Tuning a minibinder against a mycobacterial amidase

The starting design is a helical minibinder of 63 residues that sits against a patch of loops on a Mycobacterium amidase. Its complexes with the target are all models, so every structure and binding outcome here is computed rather than measured.

The target: MLRRCLAIVPAAGVLALAGCSQPRPVANTAAPTTEVSITAPAAPVRGNEVTIDGFAFQPASLTVTAGTTVTWTNRDEEPHTVAASDGSFHSPGMGTGATFTHTFAAAGTFDYVCSIHPMMRGTVVVTG

The starting binder: SYDFRPEFSKREVAEIFKDDPEAREYFLDFLEKGGTSEEFKKLPRRVQRAVLEEMRERYRRRQ

The two are predicted to dock like this:
Amino acid sequence: MLRRCLAIVPAAGVLALAGCSQPRPVANTAAPTTEVSITAPAAPVRGNEVTIDGFAFQPASLTVTAGTTVTWTNRDEEPHTVAASDGSFHSPGMGTGATFTHTFAAAGTFDYVCSIHPMMRGTVVVTG
Amino acid sequence: SYDFRPEFSKREVAEIFKDDPEAREYFLDFLEKGGTSEEFKKLPRRVQRAVLEEMRERYRRRQ
């Protein structure tokens, strides 16, 4: 069976034409401009992000303070999950590019695995 | 590094690769050399696919 990489990229062709001007109907504080997506593969995740790449959670041990929301992003073509060993969180299957988030409300050490590939392990250490 | 060794007994490897003894030898050698995810990526792609398909099938049976 021949595999073709048919990447039909969604076109972003939305153009808002302002026939007229901008009266000041809104504060001119546009939403805070935001995060700059640093996509360089070497860039470390910030202290609340975990990348799944190469059958690995990166970083394998992440330390955050209580109240932090952690985001996992799968960059492998193989699907993965994020499943706490104590059962406190479990992602659905995560295909390439999928994200999963969990907010850690209480201090503790939270080991997790990919439930498809249980040799893949990670830890979130939550400090109070 | 991540360790594939606990996931597969010799009997399971023989069953996964019952029709492909060359792939079986590649995977057994990989397991003897430590079975890490870094080394897994160096296996022939047909070996990688067979192993990953088996792991996905195990997961689906547990659903």

The binder's fourth helix provides much of the interface. L52 rests on the target's F55 and E78, M55 lies against its H117 and M119, and R56 forms a salt bridge with its E78. Farther along, Y59 covers the target's S115 and I116, while R62 hydrogen bonds to the backbone of that serine. From the binder's opening loop, Y2 reaches the target's F55, A56 and M119, and F4 also meets that methionine.

The first variant combines F to V at position 4 with S to Y at position 37, and the predicted outcome is a loss of binding. Valine has less reach toward the target's M119, and tyrosine adds bulk where serine only grazed its G54 and F55. Either could be responsible, and the variant has no reliable placement to inspect.

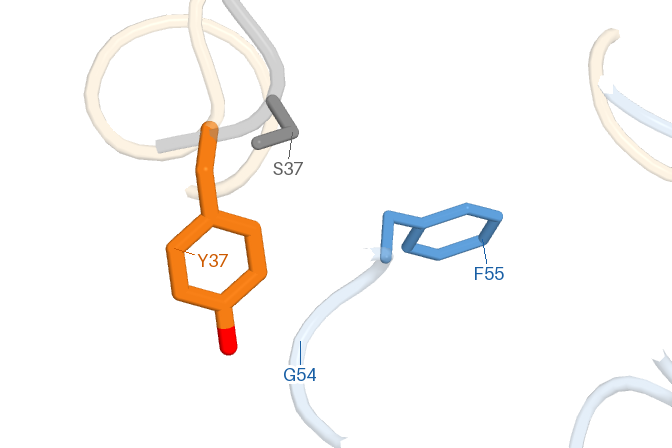
S to Y at position 37, overlaid on the earlier pose near the target's G54 and F55, with the old side chain gray, the new one orange and target residues blue. Only one of the repeated predictions is pictured each time, with dashes for its possible hydrogen bonds; the discussion ignores those that don't recur across predictions.

Should the binder carry E to Y at position 7 and Y to W at position 59, its predicted affinity will rise. In the opening loop, glutamate only brushed the target's P118 and M119, whereas tyrosine lies against both and hydrogen bonds to its R121. Tryptophan keeps the target's S115 and I116 covered, extends to its T81 and adds a hydrogen bond to S115. Both rings plausibly bury more surface, and the pair goes forward in the best design so far.

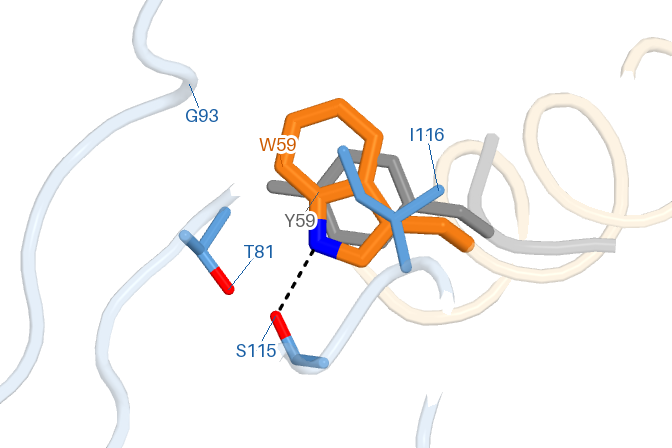
Y to W at position 59, with the target's T81, G93, S115 and I116.

The variant with M to Y at position 55 and R to L at position 56 shows much poorer predicted binding. A rigid ring replaces the flexible methionine beside the target's H117 and M119, and leucine cannot pair with its E78. No dependable pose emerges, and the two effects cannot be separated.

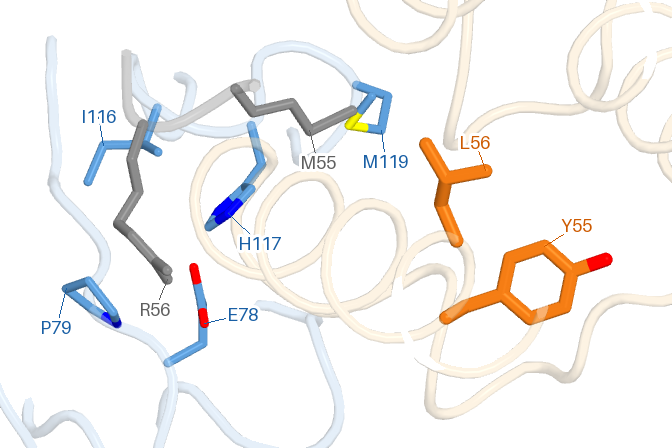
M to Y at position 55 and R to L at position 56, overlaid on the earlier pose by the target's E78, H117 and M119.

The outcome of R to L at position 62 is a large loss of predicted binding. Leucine's side chain cannot donate a hydrogen bond to the backbone of the target's S115, which suggests that arginine anchors this end of the helix.

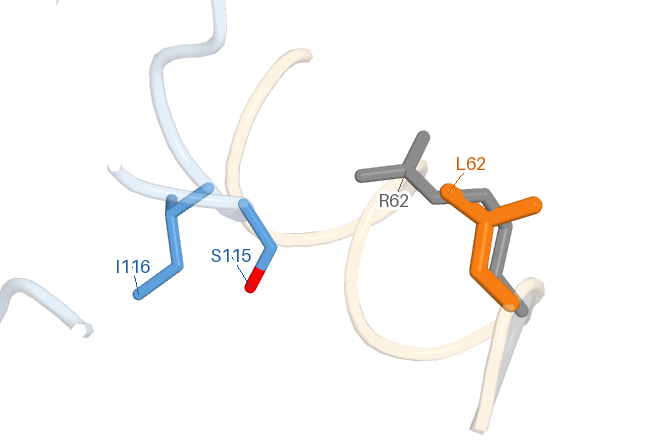
R to L at position 62, overlaid on the earlier pose near the target's S115 and I116.

With Y to E at position 2 and M to A at position 55, affinity is expected to fall sharply. Glutamate brings charge to tyrosine's greasy spot on the target's F55, A56, M119 and M120, and alanine probably leaves a gap over its H117. The model cannot settle on a complex.

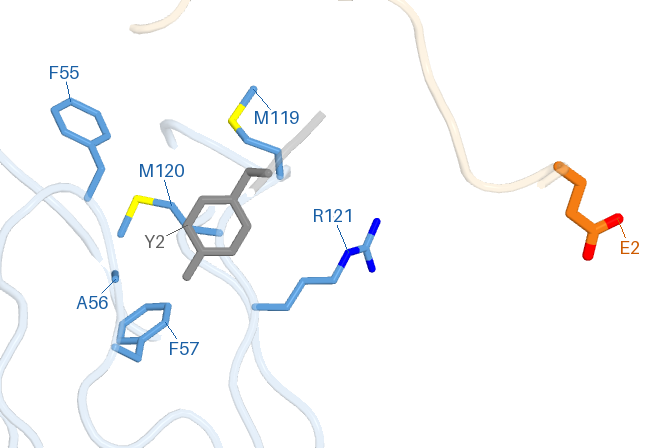
Y to E at position 2, overlaid on the earlier pose near the target's F55, A56, M119 and M120.

The variant with R to N at position 56 shows far poorer computed binding. Asparagine is polar but short and neutral, so the salt bridge to the target's E78 is impossible. This lone substitution leaves the pose uncertain, implying that charge, reach or both matter here.

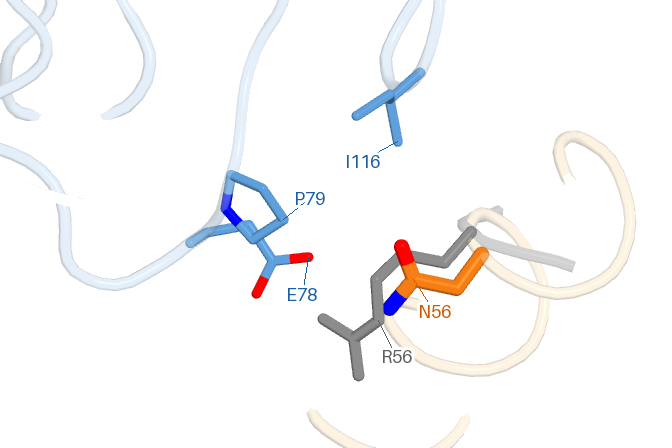
R to N at position 56, overlaid on the earlier pose near the target's E78 and P79.

The predicted outcome of Y to D at position 2 with F to E at position 4 is a steep loss of binding, without a trustworthy pose. Both rings lay against the target's M119, and carboxylates are probably costly to bury on such a nonpolar side chain.

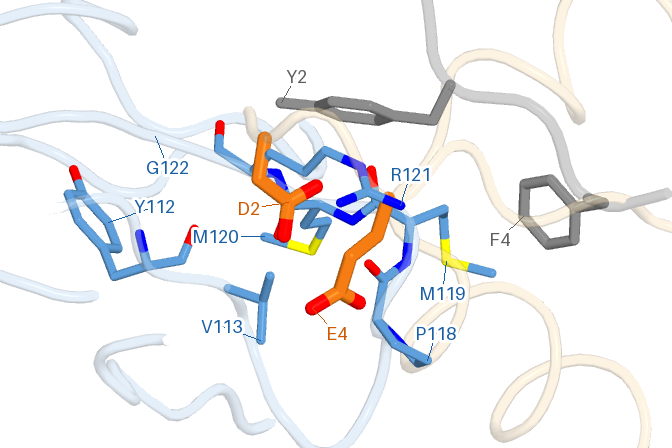
Y to D at position 2 and F to E at position 4, overlaid on the earlier pose near the target's P118, M119, M120 and R121.

Should the binder carry Y to I at position 2, its modelled affinity will hold about steady. Isoleucine keeps contact with the target's A56 and M119 while giving up its F55 and M120. A ring seems optional here, but the best design so far keeps its tyrosine.

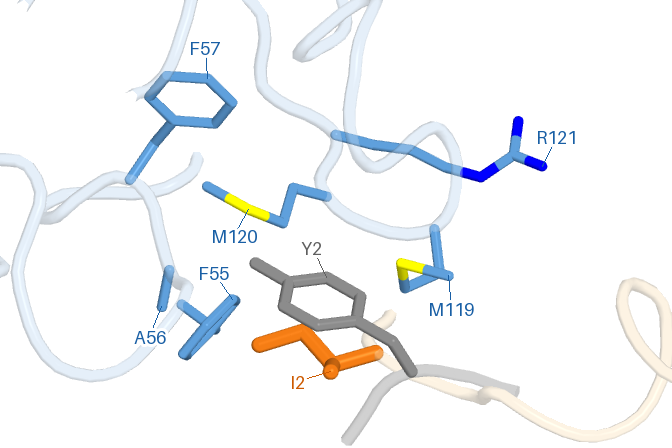
Y to I at position 2, with the target's F55, A56, M119 and M120.

The variant with M to N at position 55 shows much poorer predicted binding and cannot be placed reliably. A short polar amide is likely a weak replacement for methionine against the target's H117 and M119. Together with the paired tyrosine and alanine variants, this hints at a need for a long, pliable, nonpolar chain.

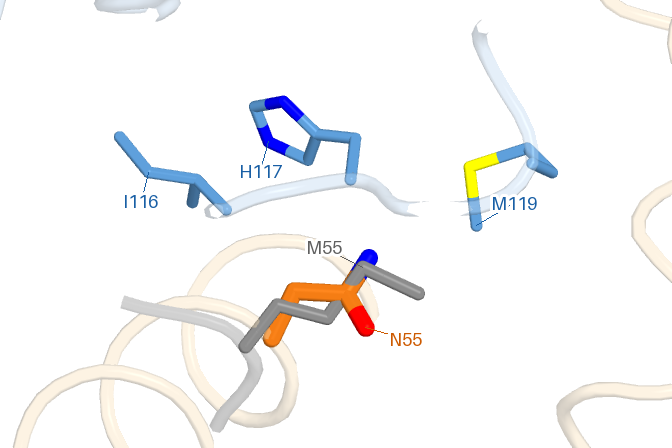
M to N at position 55, with the target's I116, H117 and M119.

The outcome of E to R at position 25 with S to V at position 37 is a predicted gain in binding. Position 25, in the second helix, makes no lasting target contact with either residue. In the third helix, valine lightly meets the target's G54 and F55, where serine had no consistent hold. That small nonpolar touch may help, though the credit cannot be divided, and both substitutions are kept.

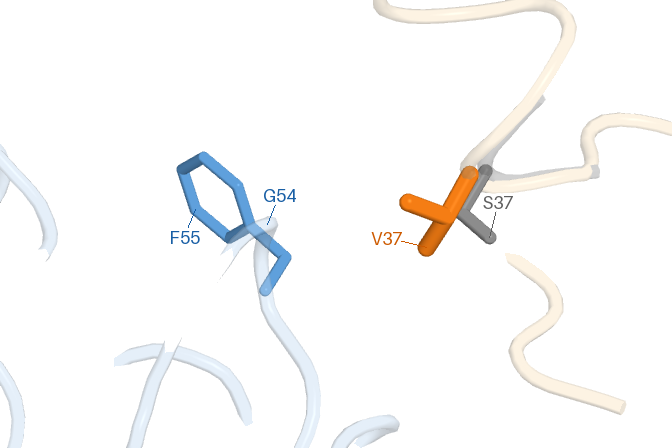
S to V at position 37, with the target's G54 and F55.

With Y to F at position 7 and L to W at position 52, predicted affinity falls a long way. Phenylalanine preserves the contacts with the target's P118 and M119. Tryptophan stays on the target's F55 but trades its E78 for H117. Meanwhile, the binder's M55 gains the target's P118 and its W59 loses the target's T81. The bulky ring may be nudging the helix, although the missing hydroxyl at position 7 could also matter.

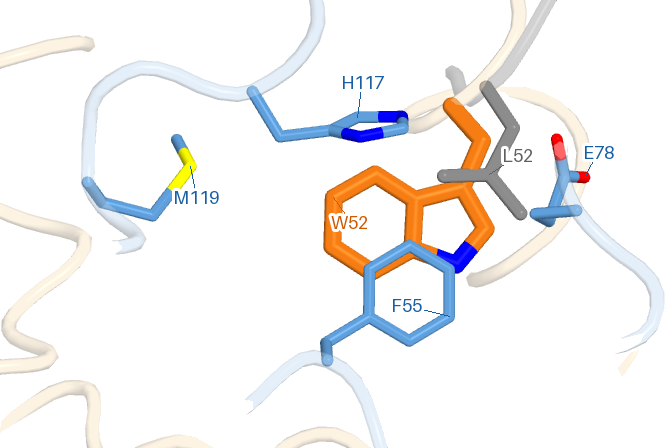
L to W at position 52, with the target's F55, E78, H117 and M119.

The variant with W to Q at position 59 shows far poorer modelled binding, with no credible pose. Glutamine can hydrogen bond, but it lacks the broad face that covered the target's T81, S115 and I116. That coverage appears to be central.

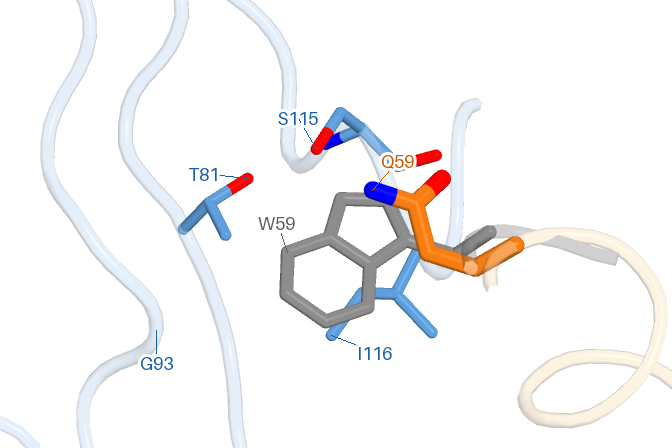
W to Q at position 59, with the target's T81, G93, S115 and I116.

The computed outcome of K to R at position 41 is a gain in binding. Lysine, in the third helix, rested on the target's G54, while arginine just reaches its F55. So light a contact does not clearly explain the gain. Arginine joins the best design so far.

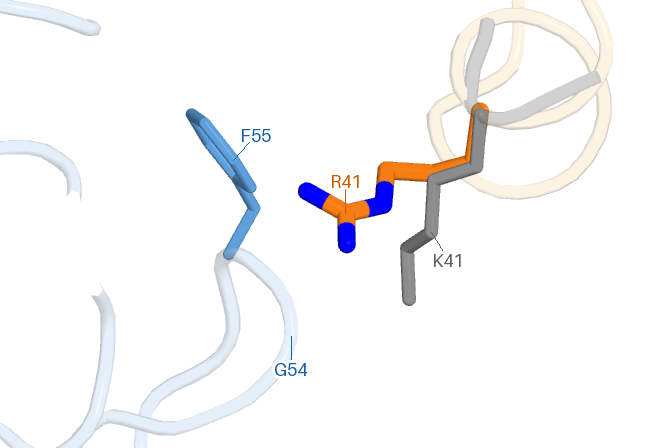
K to R at position 41, with the target's G54 and F55.

Should the binder carry T to K at position 36, its predicted affinity will drop sharply. Neither residue holds on to the target. Elsewhere, the binder's Y2 leaves the target's A56 and M120 for R121, and its R56 loses packing against the target's E78. Threonine just before a helix often caps it, so the effect may travel through the binder's fold.

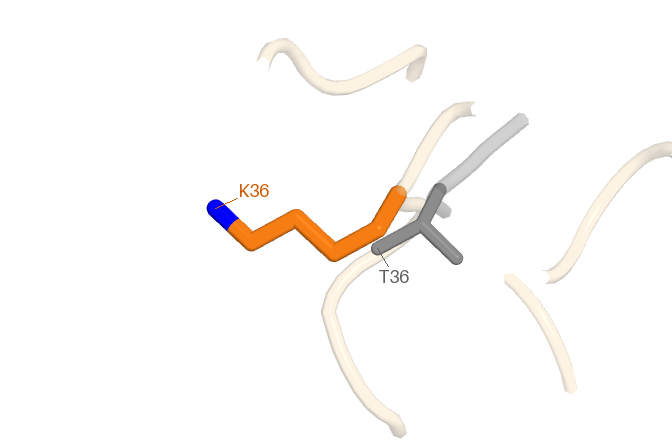
T to K at position 36, with no target residue close enough to draw.

The variant with D to N at position 3 shows poorer predicted binding. Both residues merely skim the target's M119, but the pose shifts, and the binder's Y2 again swaps the target's A56 and M120 for R121. Aspartate may help shape the opening loop.

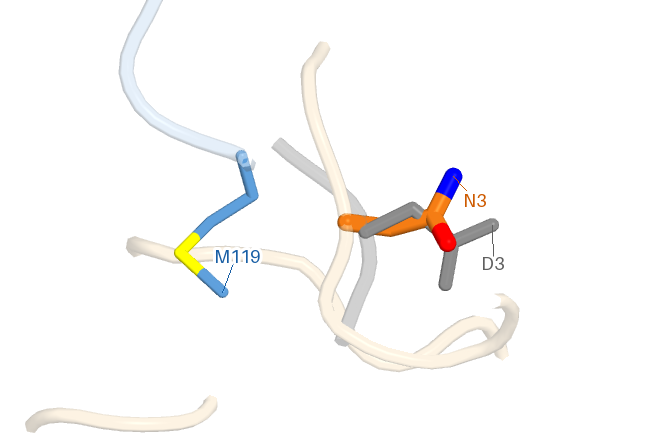
D to N at position 3, with the target's M119.

The outcome of E to K at position 38 is a gain in predicted binding, and lysine is carried forward. Neither side chain in this third-helix spot steadily touches the target, and the binder's Y2 loses the target's A56, M119 and M120. The contacts do not explain the result, though a longer-range effect of charge is possible.

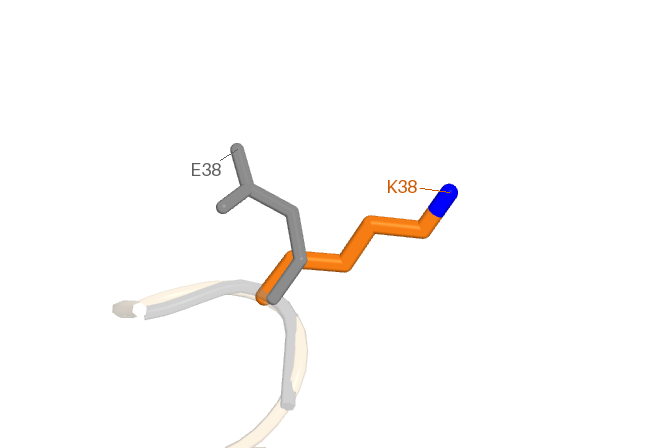
E to K at position 38, with no target residue close enough to draw.

With Y to Q at position 7 and V to N at position 37, affinity is predicted to fall steeply. Glutamine only grazes the target's P118, where tyrosine covered both P118 and M119. Asparagine exchanges valine's contact with the target's F55 for a hydrogen bond to its backbone. That bond apparently cannot repay the nonpolar contact lost across the pair.

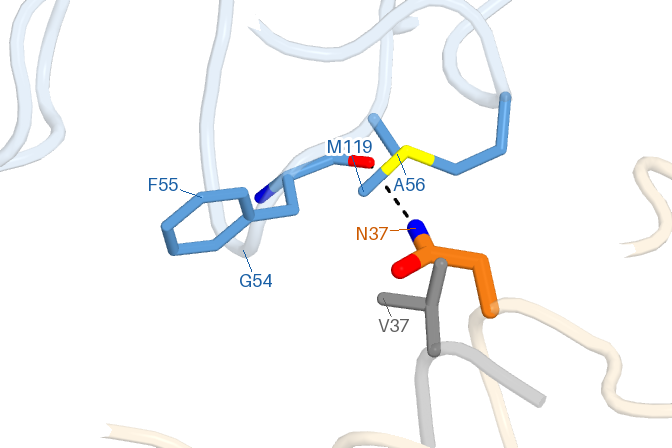
V to N at position 37, with the target's G54, F55, A56 and M119.

The variant with F to Y at position 4 shows much poorer computed binding. The ring still lies on the target's M119, and the binder's Y7 gains a hydrogen bond to the backbone of the target's P118, but its R56 loses packing against the target's E78. The added hydroxyl may be awkward to accommodate, though these contacts hardly account for so large a drop.

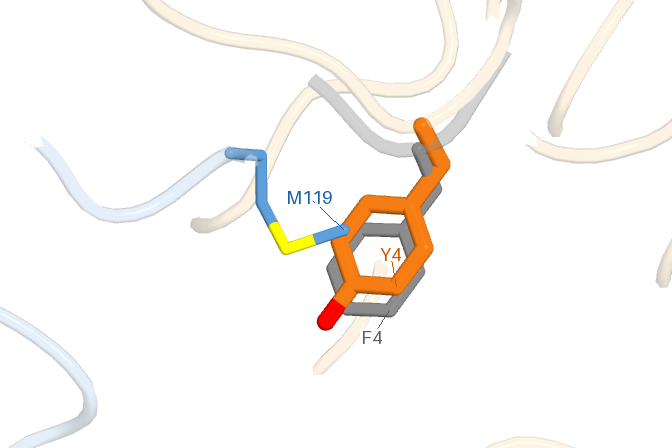
F to Y at position 4, with the target's M119.

The best design overall differs from the start by Y7, R25, V37, K38, R41 and W59. It is predicted to bind far better, and its interface is modelled with confidence.

Its sequence: SYDFRPYFSKREVAEIFKDDPEARRYFLDFLEKGGTVKEFRKLPRRVQRAVLEEMRERWRRRQ

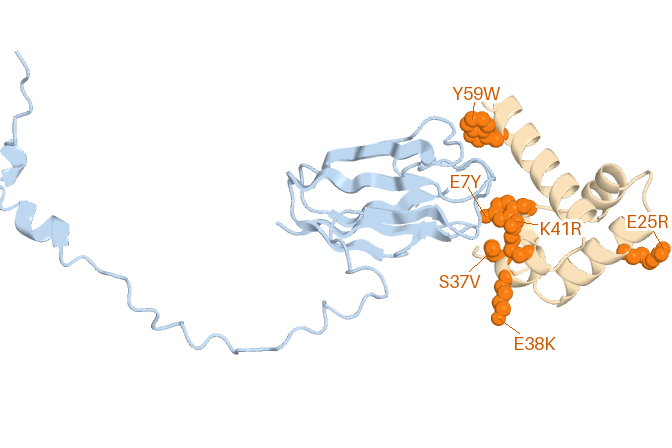
The whole final complex, with the target pale blue, the binder pale orange and the side chains that differ from the start as orange spheres.

What the predictions favor against this target is nonpolar coverage held by well-placed polar anchors. The clearest preferences lie on the binder's fourth helix: flexible methionine at 55 against the target's H117 and M119, arginine at 56 for its E78, a broad ring at 59 over its T81, G93, S115 and I116, and arginine at 62 for the backbone of S115. In the opening loop, they favor phenylalanine at 4 and tyrosine at 7 around the target's P118 and M119, while position 2 accepts tyrosine or isoleucine. The target's F55 is met by the binder's L52, V37 and R41, although the evidence for 37, 52 and 7 comes only from paired substitutions.

The predictions argue against short polar or acidic replacements on the nonpolar contacts, removing either anchoring arginine, adding a hydroxyl at 4 and, more tentatively, bulky rings at 37, 52 or 55. They also favor keeping the binder's D3 and T36, which seem to matter despite making little or no contact with the target.